The binder covers a surface on the OCT domain of the GTPase Obg from Mycolicibacterium paratuberculosis where helix and strand present nonpolar side chains between acidic loops.

Target sequence: PVPVDDSGFRVEPDPRQPGAFVVSGARPERWVRQTNFDNDEAVGYLADRLARLGVEEELLRLGARPGCAVTIGDMTFDWEP

Starting minibinder, 88 residues: MTVLARLERAYAHFRRQLKGLGPLMSDSLYARAALTLYQIWRSARRKIEASDDEDEQRRYLRDFVRSARAHMRQVRRDIVASLAAAAQ

Backbone model:
């Protein structure tokens, strides 16, 4: 079934890696794609936008542990709450 | 100098180190390393800001430096692993 979800994202366990997660959705994927990671303020802004969207809350709900891999789009991050 | 000011200088130091490794890194590896370093700094900053005790604040700063150094060692290992995989 197609989810009715205009929050703009989903978090699912990564089938390729136990304990890892995948975040999908147009907004988080675009935000990561648009971030200049050489710019410290941009990195902080990305982290804040993801938190405000609810990504951190959803990771916690699914049992994510500090240091786990989180993939958004084609980029993988280590999650540190 | 305050502990917070020292934290900011230390963070800038590690950011410069990471930027210098950038030419050896894929975009994905660099993004991961940058966000992780930011998160280590943010955690330390929150703890220092919440503390009234300068000795405790100095301990949090030392914890940050230790964690950031460990992170940079892992980044260098990841670069080596990435180069080895590309050679396959």
């Amino acid at each position: 079934p197609v989810p009715v979800d205009d929050s703009g994202f989903r978090v699912e366990p990564d089938p390729r890696q136990p304990g890892a997660f995948v975040v999908s959705g147009a907004r988080p994927e675009r935000w990561v794609r648009q971030t200049n990671f050489d710019n410290d303020e941009a990195v902080g802004y990305l982290a804040d936008r993801l938190a405000r969207l609810g990504v951190e809350e959803e990771l916690l709900r699914l049992g994510a542990r500090p240091g786990c891999a989180v993939t958004i789009g084609d980029m993988t991050f280590d999650w540190e709450p | 100098m305050t502990v917070l000011a020292r934290l900011e200088r230390a963070y800038a130091h590690f950011r410069r180190q990471l930027k210098g490794l950038g030419p050896l890194m894929s975009d994905s590896l660099y993004a991961r390393a940058a966000l992780t370093l930011y998160q280590i700094w943010r955690s330390a900053r929150r703890k220092i800001e919440a503390s009234d005790d300068e000795d405790e604040q100095r301990r949090y700063l030392r914890d940050f430096v230790r964690s950031a150094r460990a992170h940079m060692r892992q980044v260098r290992r990841d670069i080596v692993a990435s180069l080895a995989a590309a050679a396959q």

All structures and outcomes are computed predictions, and none is confirmed by experiment.

Binder helix 2 lies across target F37, V43, A47, M75 and F77, while helix 1 meets target D38 and D40. Each candidate is compared with its parent, the best design up to that point.

The first candidate is R15P+R32S. Binder R15, on helix 1, touches target D40 and hydrogen-bonds to the backbone of F37 and D38; R32, on helix 2, lies against target T76, F77 and D78. Predicted binding holds, and the parent stays. P15 still touches target D40, while S32 meets F77 and bonds to the T76 backbone. A new bond from binder K19 to the target D38 backbone may offset those that proline cannot donate.

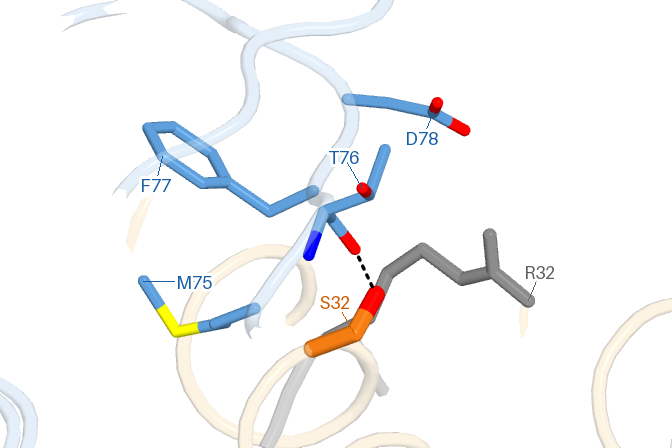
R32S beside target M75, T76, F77 and D78, with the old side chain gray, the new one orange and target residues blue. The close-ups each come from a single predicted structure, whose polar contacts are dashed; only those that persist from model to model count as bonds in the text.

R15N+D27F changes the same helix 1 arginine along with D27 on helix 2, which grazes target M75. When the pair enters the parent, predicted binding is greatly weakened. The binder can no longer be placed reliably, so contacts cannot explain the loss.

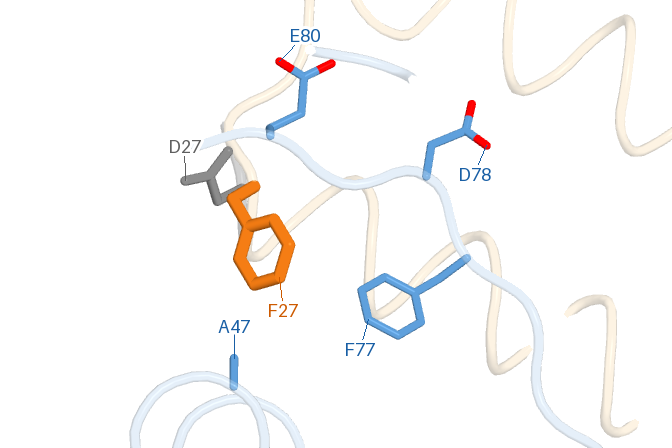
D27F near target A47, F77, D78 and E80, with the parent superposed on the candidate's pose.

Y30K+Y38M replaces two helix 2 tyrosines. Y30 rests on target F37 and D38 and hydrogen-bonds to the latter, while Y38 covers target V43, G44 and A47. The verdict is a large predicted loss, with no dependable binding geometry. One or both rings probably supply a broad packing face that a flexible chain cannot reproduce.

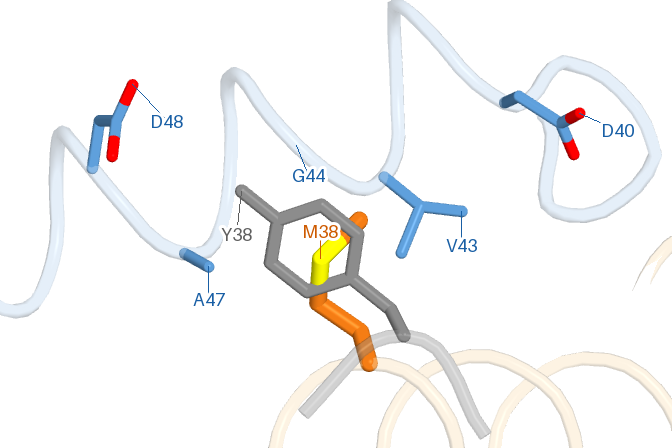
Y38M with target D40, V43, G44, A47 and D48.

R15N+D27N puts neutral amides in place of the arginine beside target D40 and the aspartate near target M75. For this variant, computed binding deteriorates sharply, and the pose is uncertain. Like R15N+D27F, it both introduces N15 and removes D27, so either change could be responsible.

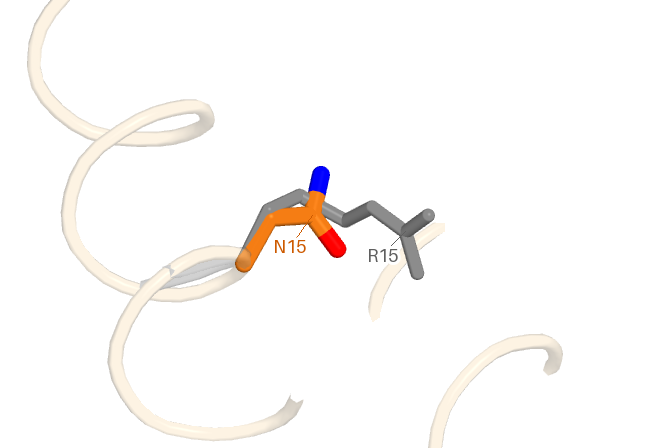
R15N with the parent superposed on the candidate's pose and no target residue near enough to draw.

Next is R32L+L35M, which alters the arginine on the target strand and the helix 2 leucine touching target V43 and F77. Modelled binding holds, and neither substitution is kept. L32 retains only target F77, while M35 adds target L46. Binder R15 trades its backbone bonds for a salt bridge to target D40, so gains and losses may cancel.

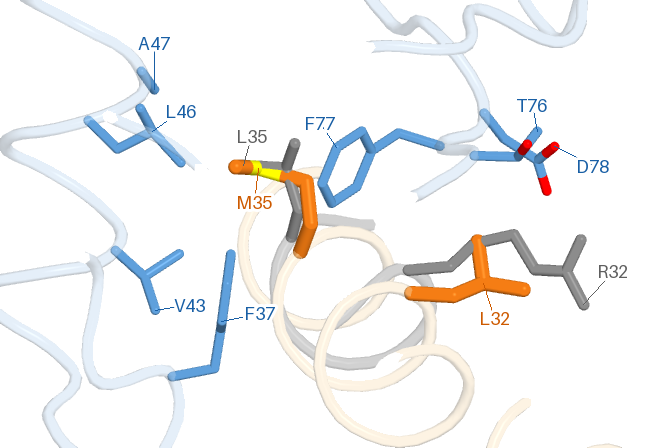
R32L+L35M with target F37, V43, L46, A47, T76, F77 and D78.

A34M+Q39S acts on helix 2, where A34 touches target F37, and Q39 lies against target E80 and bonds to its backbone. With these substitutions in the parent, predicted binding is weakened. No trustworthy pose emerges; methionine may fit poorly beside F37, or serine may be too short to reach the target.

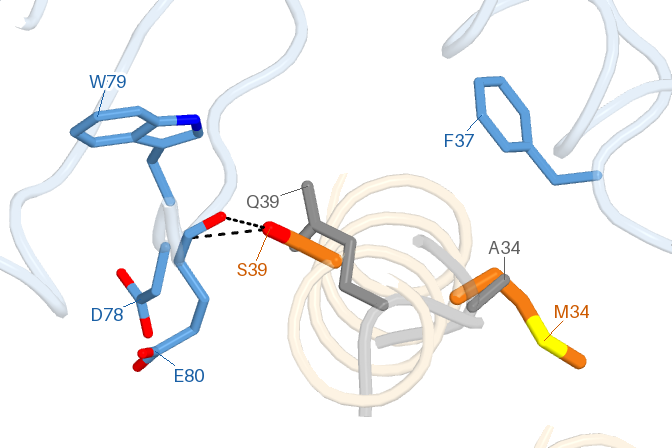
A34M+Q39S with target F37, D78, W79 and E80.

E8N+Q39Y changes that same glutamine at target E80, together with E8 on helix 1, which has no stable target contact. The verdict is a large predicted gain, and this candidate becomes the parent. Y39 gives up the backbone bond and settles against target A47, F77 and W79, while binder R15 gains a salt bridge to target D40. Since N8 stays off the interface, aromatic packing on this nonpolar patch is the likelier cause, although neither substitution is tested alone.

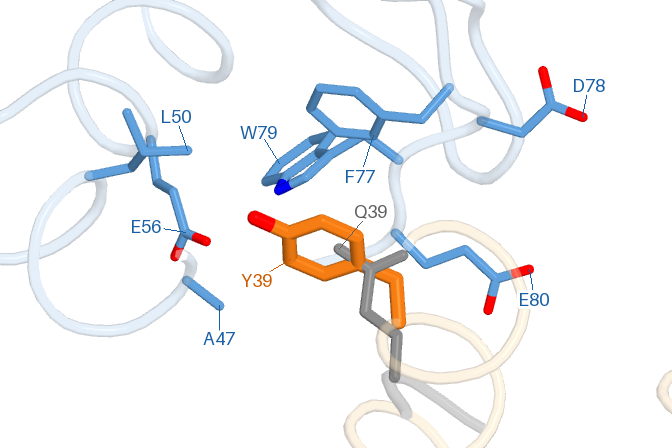
Q39Y with target A47, L50, E56, F77, D78, W79 and E80.

R9A+L29Q alters residues on helices 1 and 2 that make no lasting contact with the target. For this variant, binding is expected to persist unchanged, and the parent is retained. Neither replacement engages the target, which probably explains the tolerance.

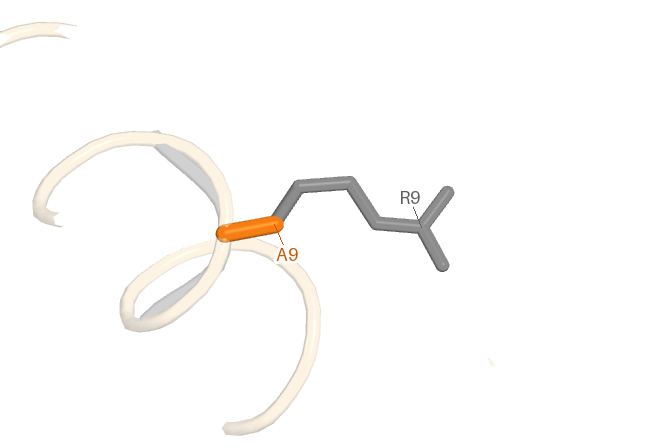
R9A, with no target residue within drawing range.

In L35V+S43N, both on helix 2, the outgoing leucine touches target F37, M75 and F77, and the serine hydrogen-bonds to target E80. Predicted binding holds, so the parent stands. V35 reaches the same partners, suggesting that a smaller nonpolar group suffices. N43 stays against target E80 and bonds to the backbone of P81.

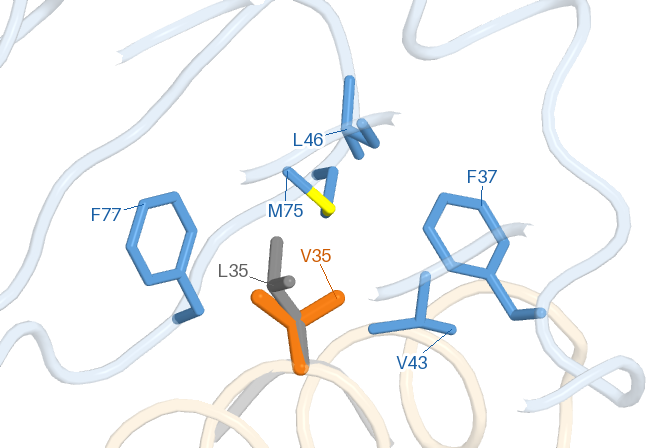
L35V with target F37, V43, L46, M75 and F77.

A34I+S51T enlarges the alanine on target F37 and changes a binder loop serine outside the interface. Once these are introduced, predicted binding is slightly improved, and both are carried forward. I34 spans target F37 and V43, whereas T51 makes no steady contact. The added nonpolar packing plausibly outweighs a lost bond between binder R15 and the target F37 backbone.

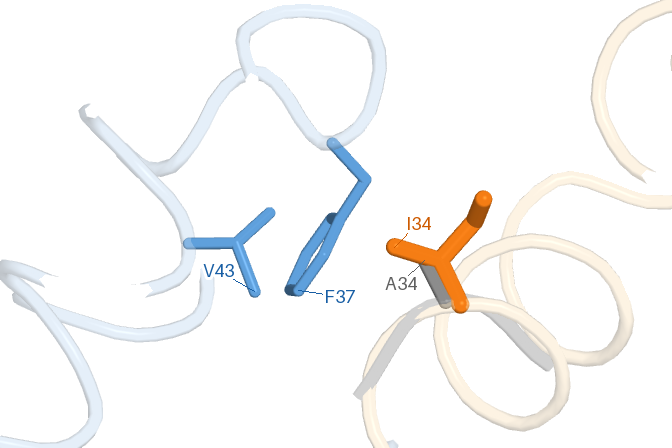
A34I with target F37 and V43.

R15L+I40K replaces the arginine salt-bridged to target D40 and a helix 2 isoleucine that only brushes target E80. The computed verdict is neutral, and the pair is not adopted. K40 forms a salt bridge with target E80, but binder S43 loses its hold there and L15 scarcely reaches target D40. One charge pair may simply compensate for the other.

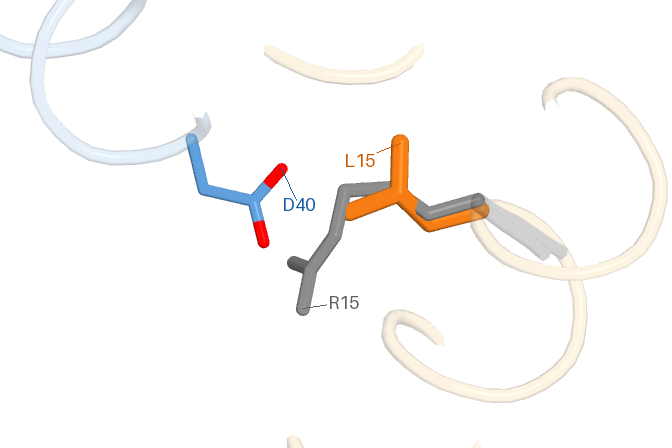
R15L beside target D40.

R32G+I40K combines the same substitution near target E80 with removal of the arginine that now touches target T76 and pairs with D78. For this variant, modelled binding improves slightly, making it the parent. K40 again bridges to target E80, and G32 only skims the strand. Binder Y11 gains a hydrogen bond to target D40, and binder S28 meets target D74. Adding the lysine while keeping R15 may be what helps, but the part played by glycine is unresolved.

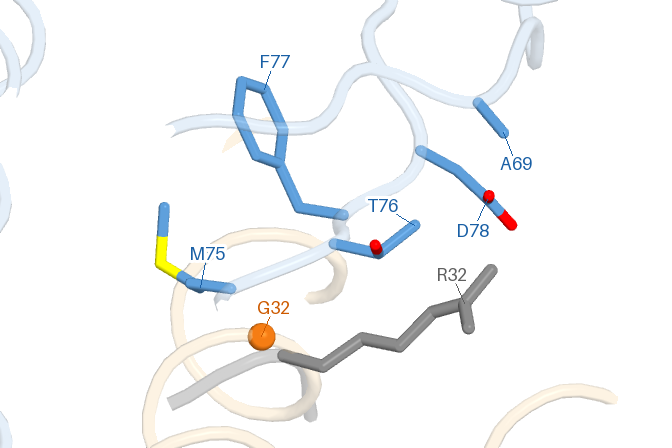
R32G with target A69, M75, T76, F77 and D78.

S28P+L35F concerns the helix 2 serine on target D74 and the leucine now resting on target M75 and F77. Predicted binding holds, and the parent is unchanged. P28 keeps the serine's contact, while F35 additionally reaches target F37, V43, L46, A47 and L50. The contacts do not explain why this wider coverage brings no benefit.

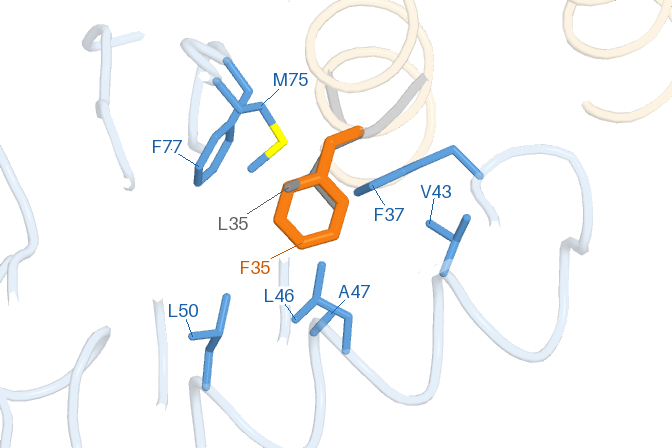
L35F with target F37, V43, L46, A47, L50, M75 and F77.

Y11N+Y39W replaces the helix 1 tyrosine bonded to target D40 and the tyrosine on target A47, F77 and W79. When both enter the parent, predicted binding is left essentially unchanged, and neither is kept. W39 preserves the packing and adds target E56, while N11 disengages and binder K19 pairs with target D40. Either aromatic ring appears to suit position 39.

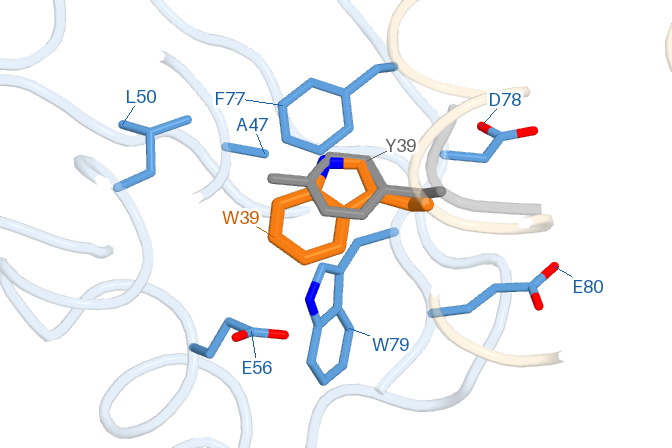
Y39W with target A47, L50, E56, F77, D78, W79 and E80.

R15L+E56V changes the arginine paired with target D40 and the binder's own E56, on helix 3 and clear of the interface. The predicted verdict is neutral, leaving the parent in place. L15 makes only marginal contact with target D40, and binder Y11 lets go of it. Binder K19 forms a salt bridge there instead, which may compensate.

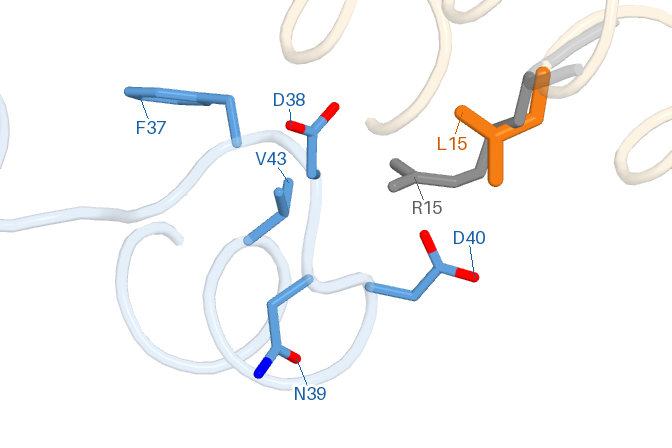
R15L with target F37, D38, N39, D40 and V43.

The best design overall carries E8N+R32G+A34I+Q39Y+I40K+S51T. It ranks far above the start in predicted binding and has a confidently modelled interface.

Final sequence: MTVLARLNRAYAHFRRQLKGLGPLMSDSLYAGAILTLYYKWRSARRKIEATDDEDEQRRYLRDFVRSARAHMRQVRRDIVASLAAAAQ

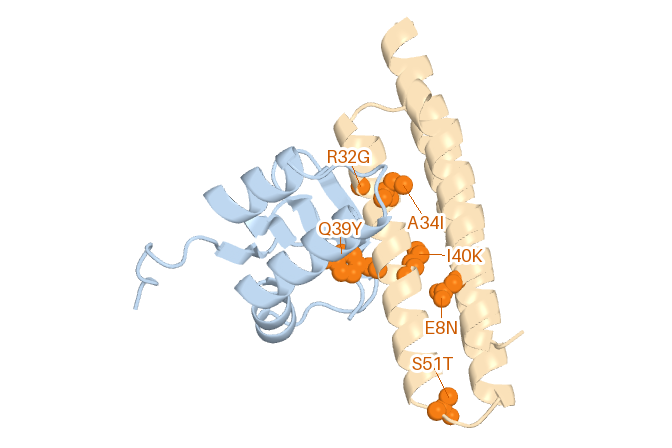
The final complex, with the target pale blue, the binder pale orange and side chains that differ from the start as orange spheres.

The predictions favor a helix that lays aromatic and aliphatic side chains across the target's nonpolar center. Binder position 39 suits tyrosine, or apparently tryptophan, against target A47, F77 and W79. Binder Y30 and Y38 are best retained, and isoleucine at 34 may add a little by spanning target F37 and V43. Position 35 accepts leucine, methionine, valine or phenylalanine, with no evident reward for size, and position 32 needs no long side chain.

At the acidic rim, the predictions favor basic or hydrogen-bonding partners: binder Y11, R15 and K19 near target D38 and D40, where they seem partly redundant, and binder K40, R42 and S43 near target E56 and E80. The combinations they disfavor are Y30K+Y38M, A34M+Q39S, and R15N with replacement of binder D27, although none of these losses is traced to a single substitution.